The target was a thioredoxin domain-containing protein from Aurunvirus, or possibly one domain of it. Its binding site combined an N-terminal loop, strands and helices rich in aromatic residues, and an acidic helical patch. The binder was a nanobody, and numbering runs sequentially along each chain, not by an antibody scheme. Nothing here was measured; all structures and outcomes were computed.

Target sequence: MTNSTQFKYRVVFFKQPTCVACETMKPIWVEVANKICEEYPHYNVGFGEWDVTSDDWEFCDKIECDGTPNFAVFDEEGILLGINTEGMLAAGQLKDFIITSIEK

Starting nanobody: QVQLQESGGGLVQPGGSLRLSCAASGLISSVLADSWYRQAPGKERELVATTILGGRFIQYADSVKGRFTISRDNAKNTVSLQMNSLKPEDTAVYYCNLKAFEGLSIEDYWGQGTQVTVSS

This is the structural model for those sequences.
């Protein structure tokens, strides 16, 4: 395909530099991304971080993100499939949230 | 190795217009966001405009709302910033930024910057 490779689903980790829970969440985020790529390669899921302090609060507010860490799942067209505002998650909780959002 | 190249900067009178372009070359994965930042002398770099998730979300700094428009041309792999009603306080070096999904992370790519000067 000569077009850019496009992830079928995209997960965004909303974070900020002063968030202690976000720092604790980083290794969990990496672990879950690896597990999803291994167990669900056909979903072609991309993972990205968004710093809410860089004048980007409107993105977070637009999808009803209410703090950090928060997590959102989008499809290929950018439609919000799920948002989790519970804060810090265990690896199993984050993985379950992501897969449930994709499979609804 | 992604490379970004800005163009379109220059000297313009107050009230004038400029159109900045940022061309990306190299292999680029899915884009999270395209942004323009600017840095005036003695100030920190600030976000000017960003388009997120293929234009699903667009954000502008309050100081440029209604005057600047960010857009992306996927066929040409370029991002543009149309700057209208320019003011002396818009004088800065403008940088394009691309955030792309690379493997299991987000990578930032930056252009070298282009000077915009608004002066009578």
């Amino acid at each position: 395909m000569t077009n850019s490779t496009q992830f079928k689903y995209r997960v965004v980790f909303f974070k900020q530099p002063t968030c202690v829970a976000c720092e604790t969440m980083k290794p969990i985020w990496v672990e879950v991304a690896n597990k999803i790529c291994e167990e669900y390669p056909h979903y072609n899921v991309g993972f990205g971080e968004w710093d809410v302090t860089s004048d980007d609060w409107e993105f977070c507010d637009k999808i009803e993100c209410d703090g950090t860490p928060n997590f959102a799942v989008f499809d290929e067209e950018g439609i919000l499939l799920g948002i989790n505002t519970e804060g810090m998650l265990a690896a199993g909780q984050l993985k379950d949230f992501i897969i449930t959002s994709i499979e609804k | 190795q992604v490379q970004l190249q800005e163009s379109g900067g220059g000297l313009v009178q107050p009230g004038g217009s400029l159109r900045l372009s940022c061309a990306a070359s190299g292999l680029i994965s899915s884009v999270l966001a395209d942004s323009w930042y600017r840095q005036a002398p003695g100030k920190e770099r600030e976000l000017v405009a960003t388009t997120i998730l293929g234009g699903r979300f667009i954000q502008y700094a309050d100081s440029v709302k209604g005057r600047f428009t960010i857009s992306r041309d996927n066929a040409k792999n370029t991002v543009s910033l149309q700057m209208n009603s320019l003011k002396p306080e818009d004088t800065a070096v403008y940088y394009c930024n691309l955030k792309a999904f690379e493997g299991l992370s987000i990578e930032d790519y930056w252009g070298q910057g282009t000077q915009v000067t608004v002066s009578s």

In the starting model, CDR1 lay against the target's Thr5, Phe7 and Trp50, CDR2 covered the area around target Phe59, and CDR3 reached target Phe47 and Gly48. Each candidate made one substitution in the working design, the best design up to that point.

## Candidate 1: Arg56

Serine in place of Arg56 in CDR2 was predicted to do little to binding. Like arginine, serine hydrogen-bonded to the backbone of target Glu77 and rested against Gly78, suggesting that neither length nor positive charge was needed. The working design kept arginine.

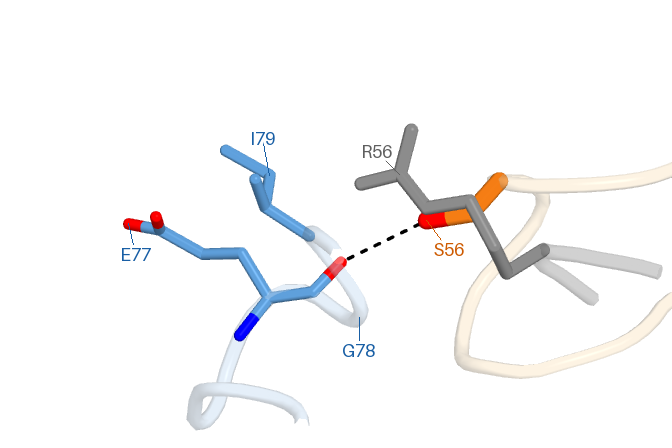
Serine (orange) in place of Arg56 (gray), with target Glu77, Gly78 and Ile79 (blue). Dashes in these pictures mark polar contacts in a single prediction; the text counts only contacts that most of the models share.

## Candidate 2: Phe57

With isoleucine in place of Phe57 in CDR2, the working design was expected to be matched as a binder. The smaller side chain still met target Phe59 and Lys62 but no longer reached Ile63. An aliphatic group apparently served as well as the ring, and phenylalanine stayed.

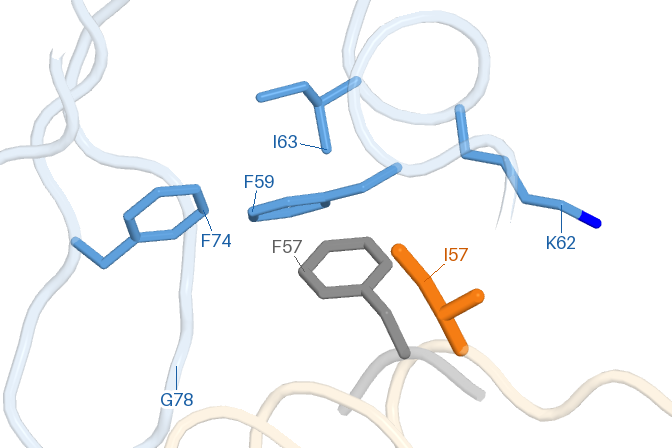
Isoleucine in place of Phe57, near target Phe59, Lys62 and Ile63.

## Candidate 3: Ile52

With leucine in place of Ile52 in CDR2, predicted affinity held steady. Leucine kept contact with target Phe59 but lost Trp50, while binder Ile28 gained backbone hydrogen bonds to target Asn3 and Thr5. Gains and losses may have cancelled, and the substitution was not kept.

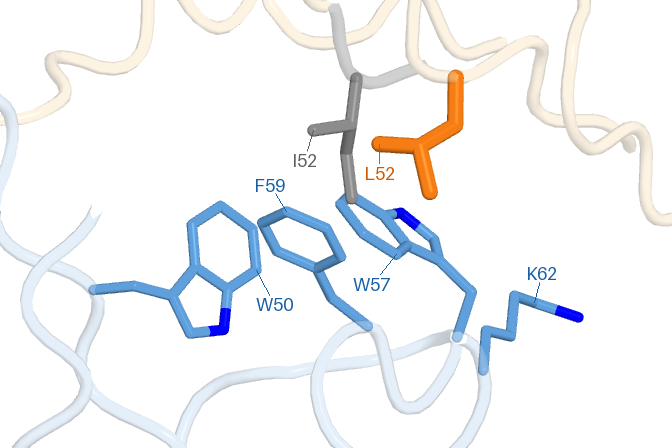
Leucine in place of Ile52, near target Trp50, Trp57 and Phe59.

## Candidate 4: Phe101

Leucine in place of Phe101 in CDR3 was predicted to leave the nanobody less able to bind. The ring had spanned target Phe7, Arg10, Phe47 and Gly48, whereas leucine reached only Phe7 and Arg10. A broad, flat side chain was probably needed to bridge from the target's N-terminal loop to the Phe47 strand, and phenylalanine remained.

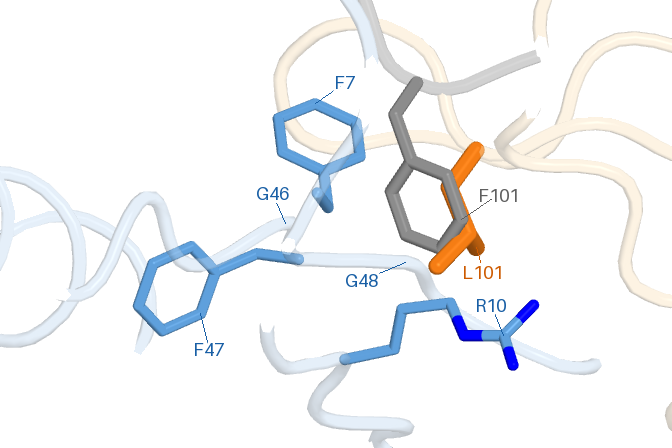
Leucine in place of Phe101, with target Phe7, Arg10, Phe47 and Gly48.

## Candidate 5: Arg56

The binder with leucine in place of Arg56 underperformed the working design in the prediction. Leucine leaned on target Phe74, giving up the Gly78 contact and the hydrogen bond to the Glu77 backbone. Since serine had kept both without penalty, the likely problem was a side chain unable to donate a hydrogen bond. Leucine was dropped.

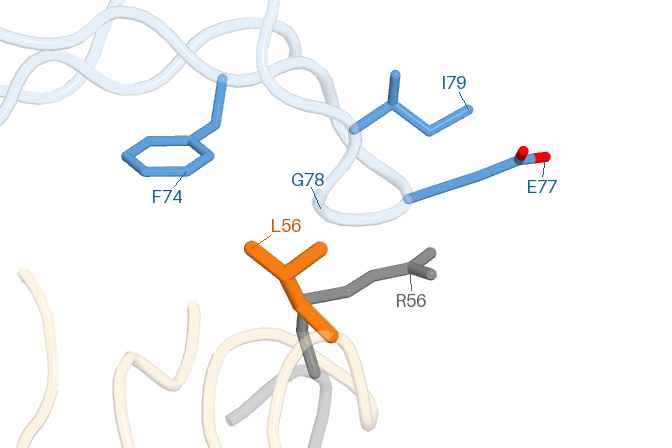
Leucine in place of Arg56, with target Phe74, Glu77 and Gly78.

## Candidate 6: Leu32

Phenylalanine in place of Leu32 in CDR1 was predicted to enhance binding greatly. Leucine had touched target Trp50, and the ring reached both Trp50 and Phe59, plausibly filling the space between these aromatics. Binder Ala33 shifted from target Trp50 to Trp57, which binder Thr50 also met, and binder Ser30 gained a hydrogen bond to target Gln6. This became the working design.

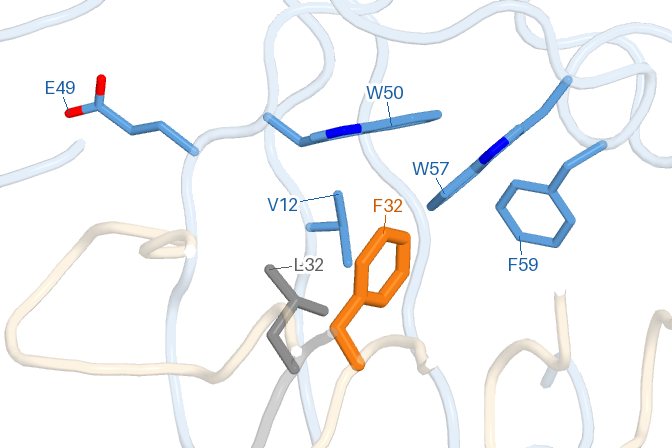
Phenylalanine in place of Leu32, among target Trp50, Trp57 and Phe59.

## Candidate 7: Leu53

Against a candidate with serine in place of Leu53 in CDR2, the working design was expected to remain the better binder. Leucine had contacted target Phe59 and Phe74, while serine touched Phe74 and Gly78. A small polar group probably covered this hydrophobic patch poorly. Binder Gln59 also lost a hydrogen bond to the backbone of target Asp56, and leucine was retained.

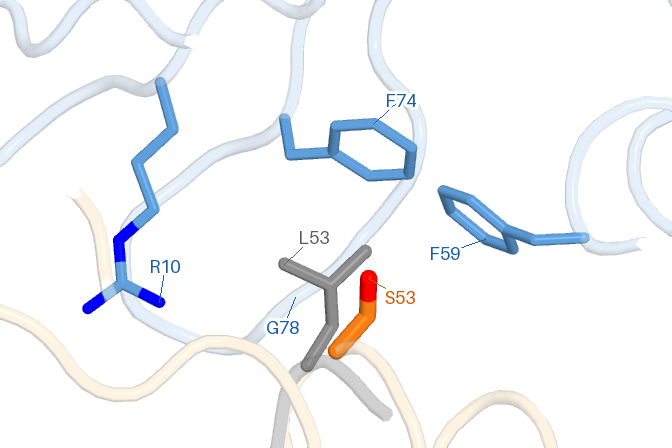
Serine in place of Leu53, near target Phe59, Phe74 and Gly78.

## Candidate 8: Ser30

With aspartate in place of Ser30 in CDR1, computed affinity rose. Aspartate kept the hydrogen bond to the backbone of target Phe7, exchanged the one to Gln6 for packing, and formed a salt bridge with Arg10. Backbone hydrogen bonds also appeared from Asp30 to target Thr5 and from binder Ile28 to target Asn3. Charge pairing and a closer fit along the loop probably both helped, and Asp30 was carried forward with Phe32.

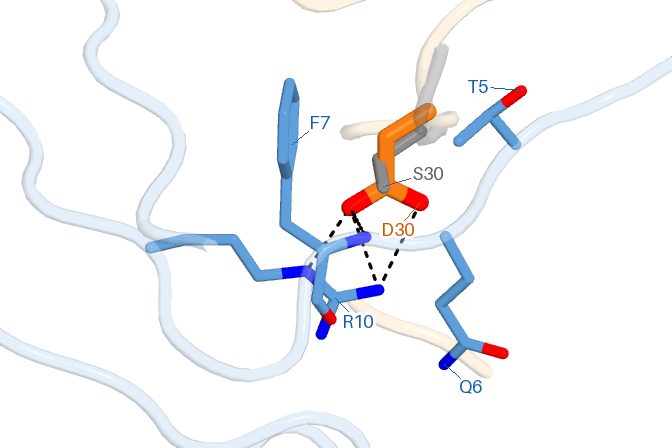
Aspartate in place of Ser30, with target Thr5, Gln6, Phe7 and Arg10.

## Candidate 9: Gly54

Tyrosine in place of Gly54 in CDR2 was predicted to leave the nanobody about as able to bind. Glycine had made no consistent contact, and tyrosine lay against target Gln6 and Arg10. Binder Asp30, however, lost its backbone hydrogen bond to target Thr5, perhaps offsetting the added packing. Glycine stayed.

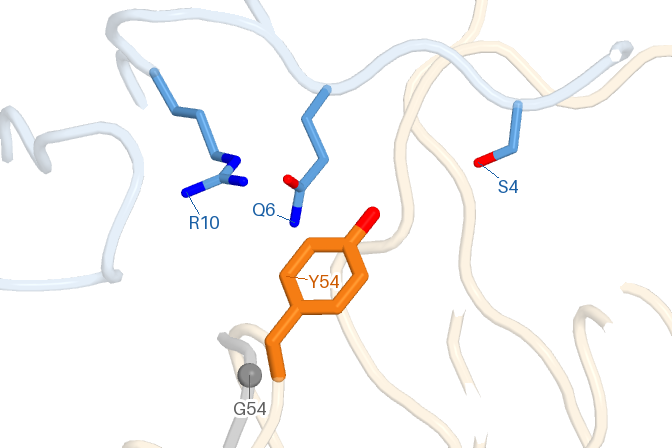
Tyrosine in place of Gly54, near target Ser4, Gln6 and Arg10.

## Candidate 10: Leu53

The binder with alanine in place of Leu53 fell short of the working design in predicted binding. Alanine touched target Phe74 and Gly78 but lost Arg10 and Phe59, and some CDR1 backbone bonding to target Thr5 disappeared. Together with the serine result, this pointed to lost bulk more than to polarity. Leucine again remained.

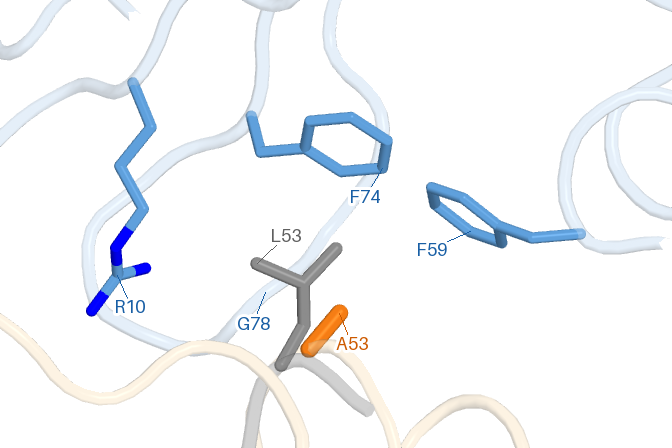
Alanine in place of Leu53, with target Arg10, Phe59, Phe74 and Gly78.

## Candidate 11: Asp30

Lysine in place of Asp30 was predicted to reduce binding. Only the packing against target Phe7 survived at this position, with the Arg10 salt bridge and the hydrogen bonds to Thr5 and Phe7 gone. Binder Ile28 also lost its backbone pairing with the target's loop. A positive charge near Arg10 was probably repelled, and aspartate was kept.

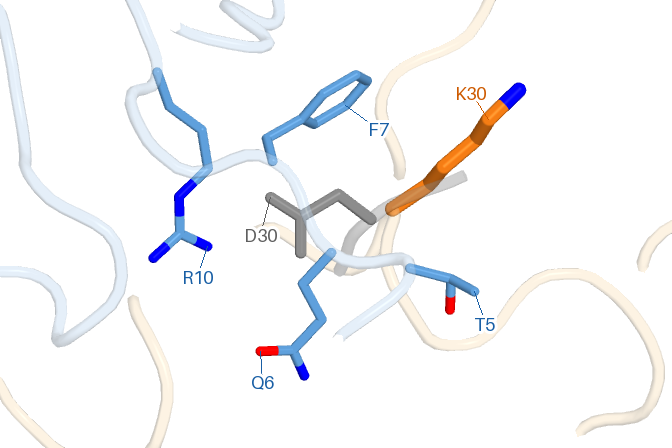
Lysine in place of Asp30, with target Thr5, Gln6, Phe7 and Arg10.

## Candidate 12: Leu27

With methionine in place of Leu27 in CDR1, the working design was expected to be equalled. Either side chain only grazed target Asn3, so exchanging hydrophobic groups at this rim presumably had little to act on. The substitution was not adopted.

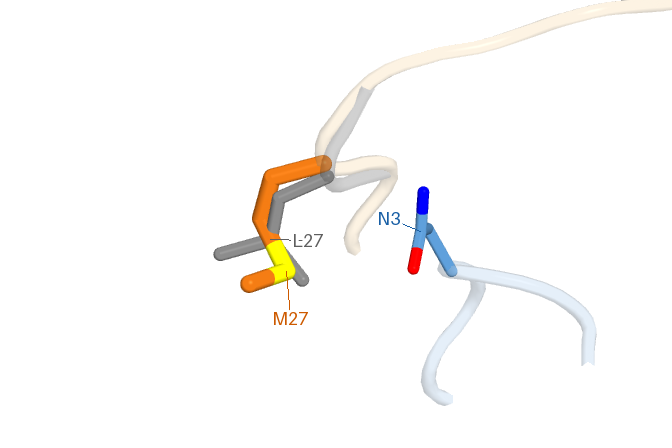
Methionine in place of Leu27, beside target Asn3.

## Candidate 13: Ile28

With methionine in place of Ile28 in CDR1, modelled affinity stayed about level. Methionine touched target Met1 instead of Ser4 and kept backbone bonding to Thr5, though not to Asn3. This position seemed to act largely through its main chain, which would explain the tolerance. Isoleucine stayed.

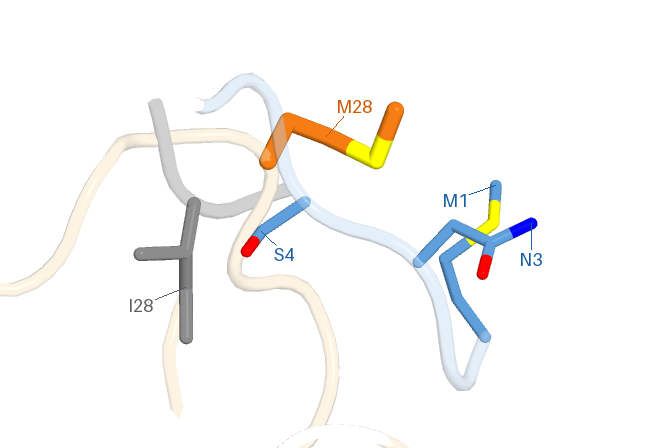
Methionine in place of Ile28, near target Met1, Asn3 and Ser4.

## Candidate 14: Ile52

Tyrosine in place of Ile52 was predicted to leave the nanobody better able to bind. In the working design, isoleucine had lain against target Trp57 and Phe59. Tyrosine set its ring against Trp50 and Phe59 and hydrogen-bonded to Asp56, while binder Tyr37, Leu47 and Gln59 gained contacts with target Asp55. A ring with a polar tip appeared to suit this border between aromatic and acidic surfaces, and Tyr52 joined the working design.

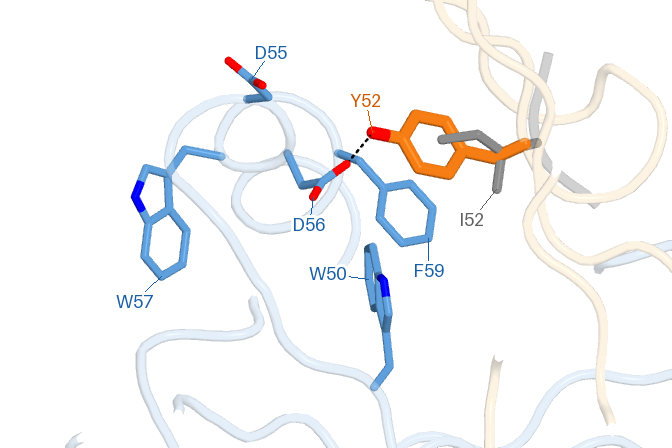
Tyrosine in place of Ile52, with target Trp50, Asp55, Asp56, Trp57 and Phe59.

## Candidate 15: Tyr52

The binder with arginine in place of Tyr52 was computed to underperform the working design. Arginine formed a salt bridge with target Asp55 and still met Phe59, but lost Trp50 and the Asp56 hydrogen bond. The binder's framework residues Tyr37 and Leu47 also lost hold of Asp55. The new charge pair apparently could not repay these losses, and tyrosine was retained.

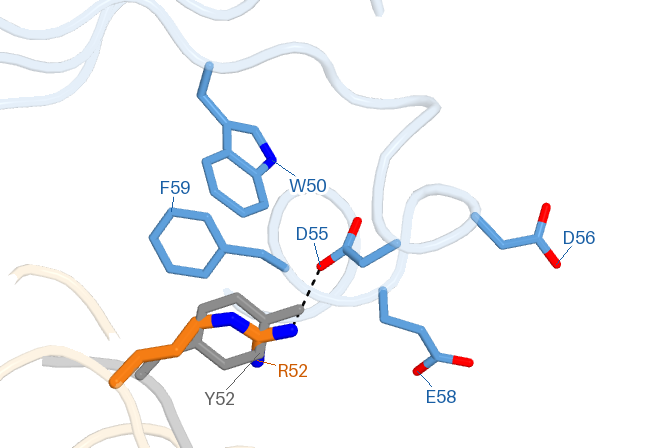
Arginine in place of Tyr52, with target Trp50, Asp55, Asp56 and Phe59.

## Candidate 16: Leu27

Alanine in place of Leu27 was predicted to make little difference to binding. The faint contact with target Asn3 vanished, supporting the inference from methionine that this side chain contributed little. The working design was left unchanged.

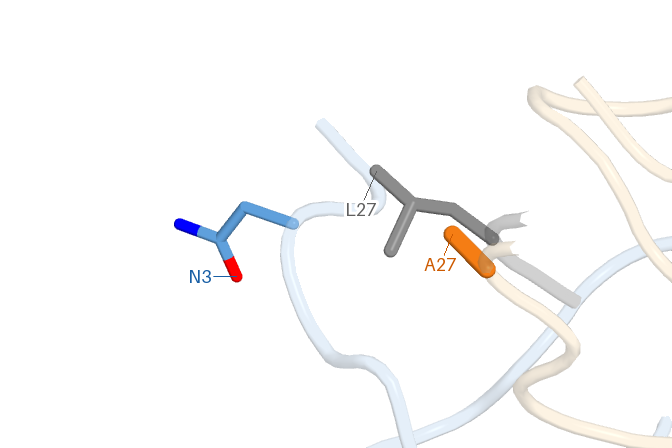
Alanine in place of Leu27, beside target Asn3.

## The final design and what the target wants

The best design overall was candidate 14, carrying Asp30, Phe32 and Tyr52. It was predicted to bind far better than the starting nanobody, and its interface was modelled with confidence.

Final nanobody: QVQLQESGGGLVQPGGSLRLSCAASGLISDVFADSWYRQAPGKERELVATTYLGGRFIQYADSVKGRFTISRDNAKNTVSLQMNSLKPEDTAVYYCNLKAFEGLSIEDYWGQGTQVTVSS

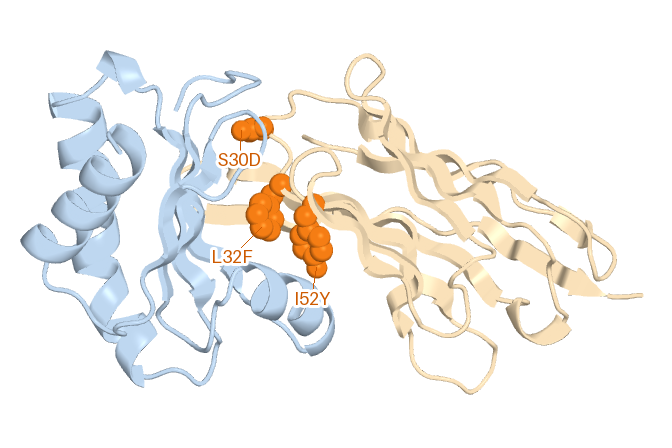
The final complex, with the target pale blue, the binder pale orange and side chains that differ from the start as orange spheres.

The predictions favored aromatic side chains against target Trp50 and Phe59: phenylalanine at binder position 32, the largest single gain, and tyrosine at 52, which also reached target Asp56. They favored aspartate at 30 opposite target Arg10, hydrophobic bulk at 53, a hydrogen-bond donor at 56 and phenylalanine at 101. Binder Leu104 and Ile106 paired with the backbone of target Glu49 in the final model, but were never varied. Binder positions 27, 28, 54 and 57 tolerated the substitutions tried without gaining from them.

The predictions argued against lysine at binder position 30, arginine in place of Tyr52, small residues at 53, and leucine at 56 or 101.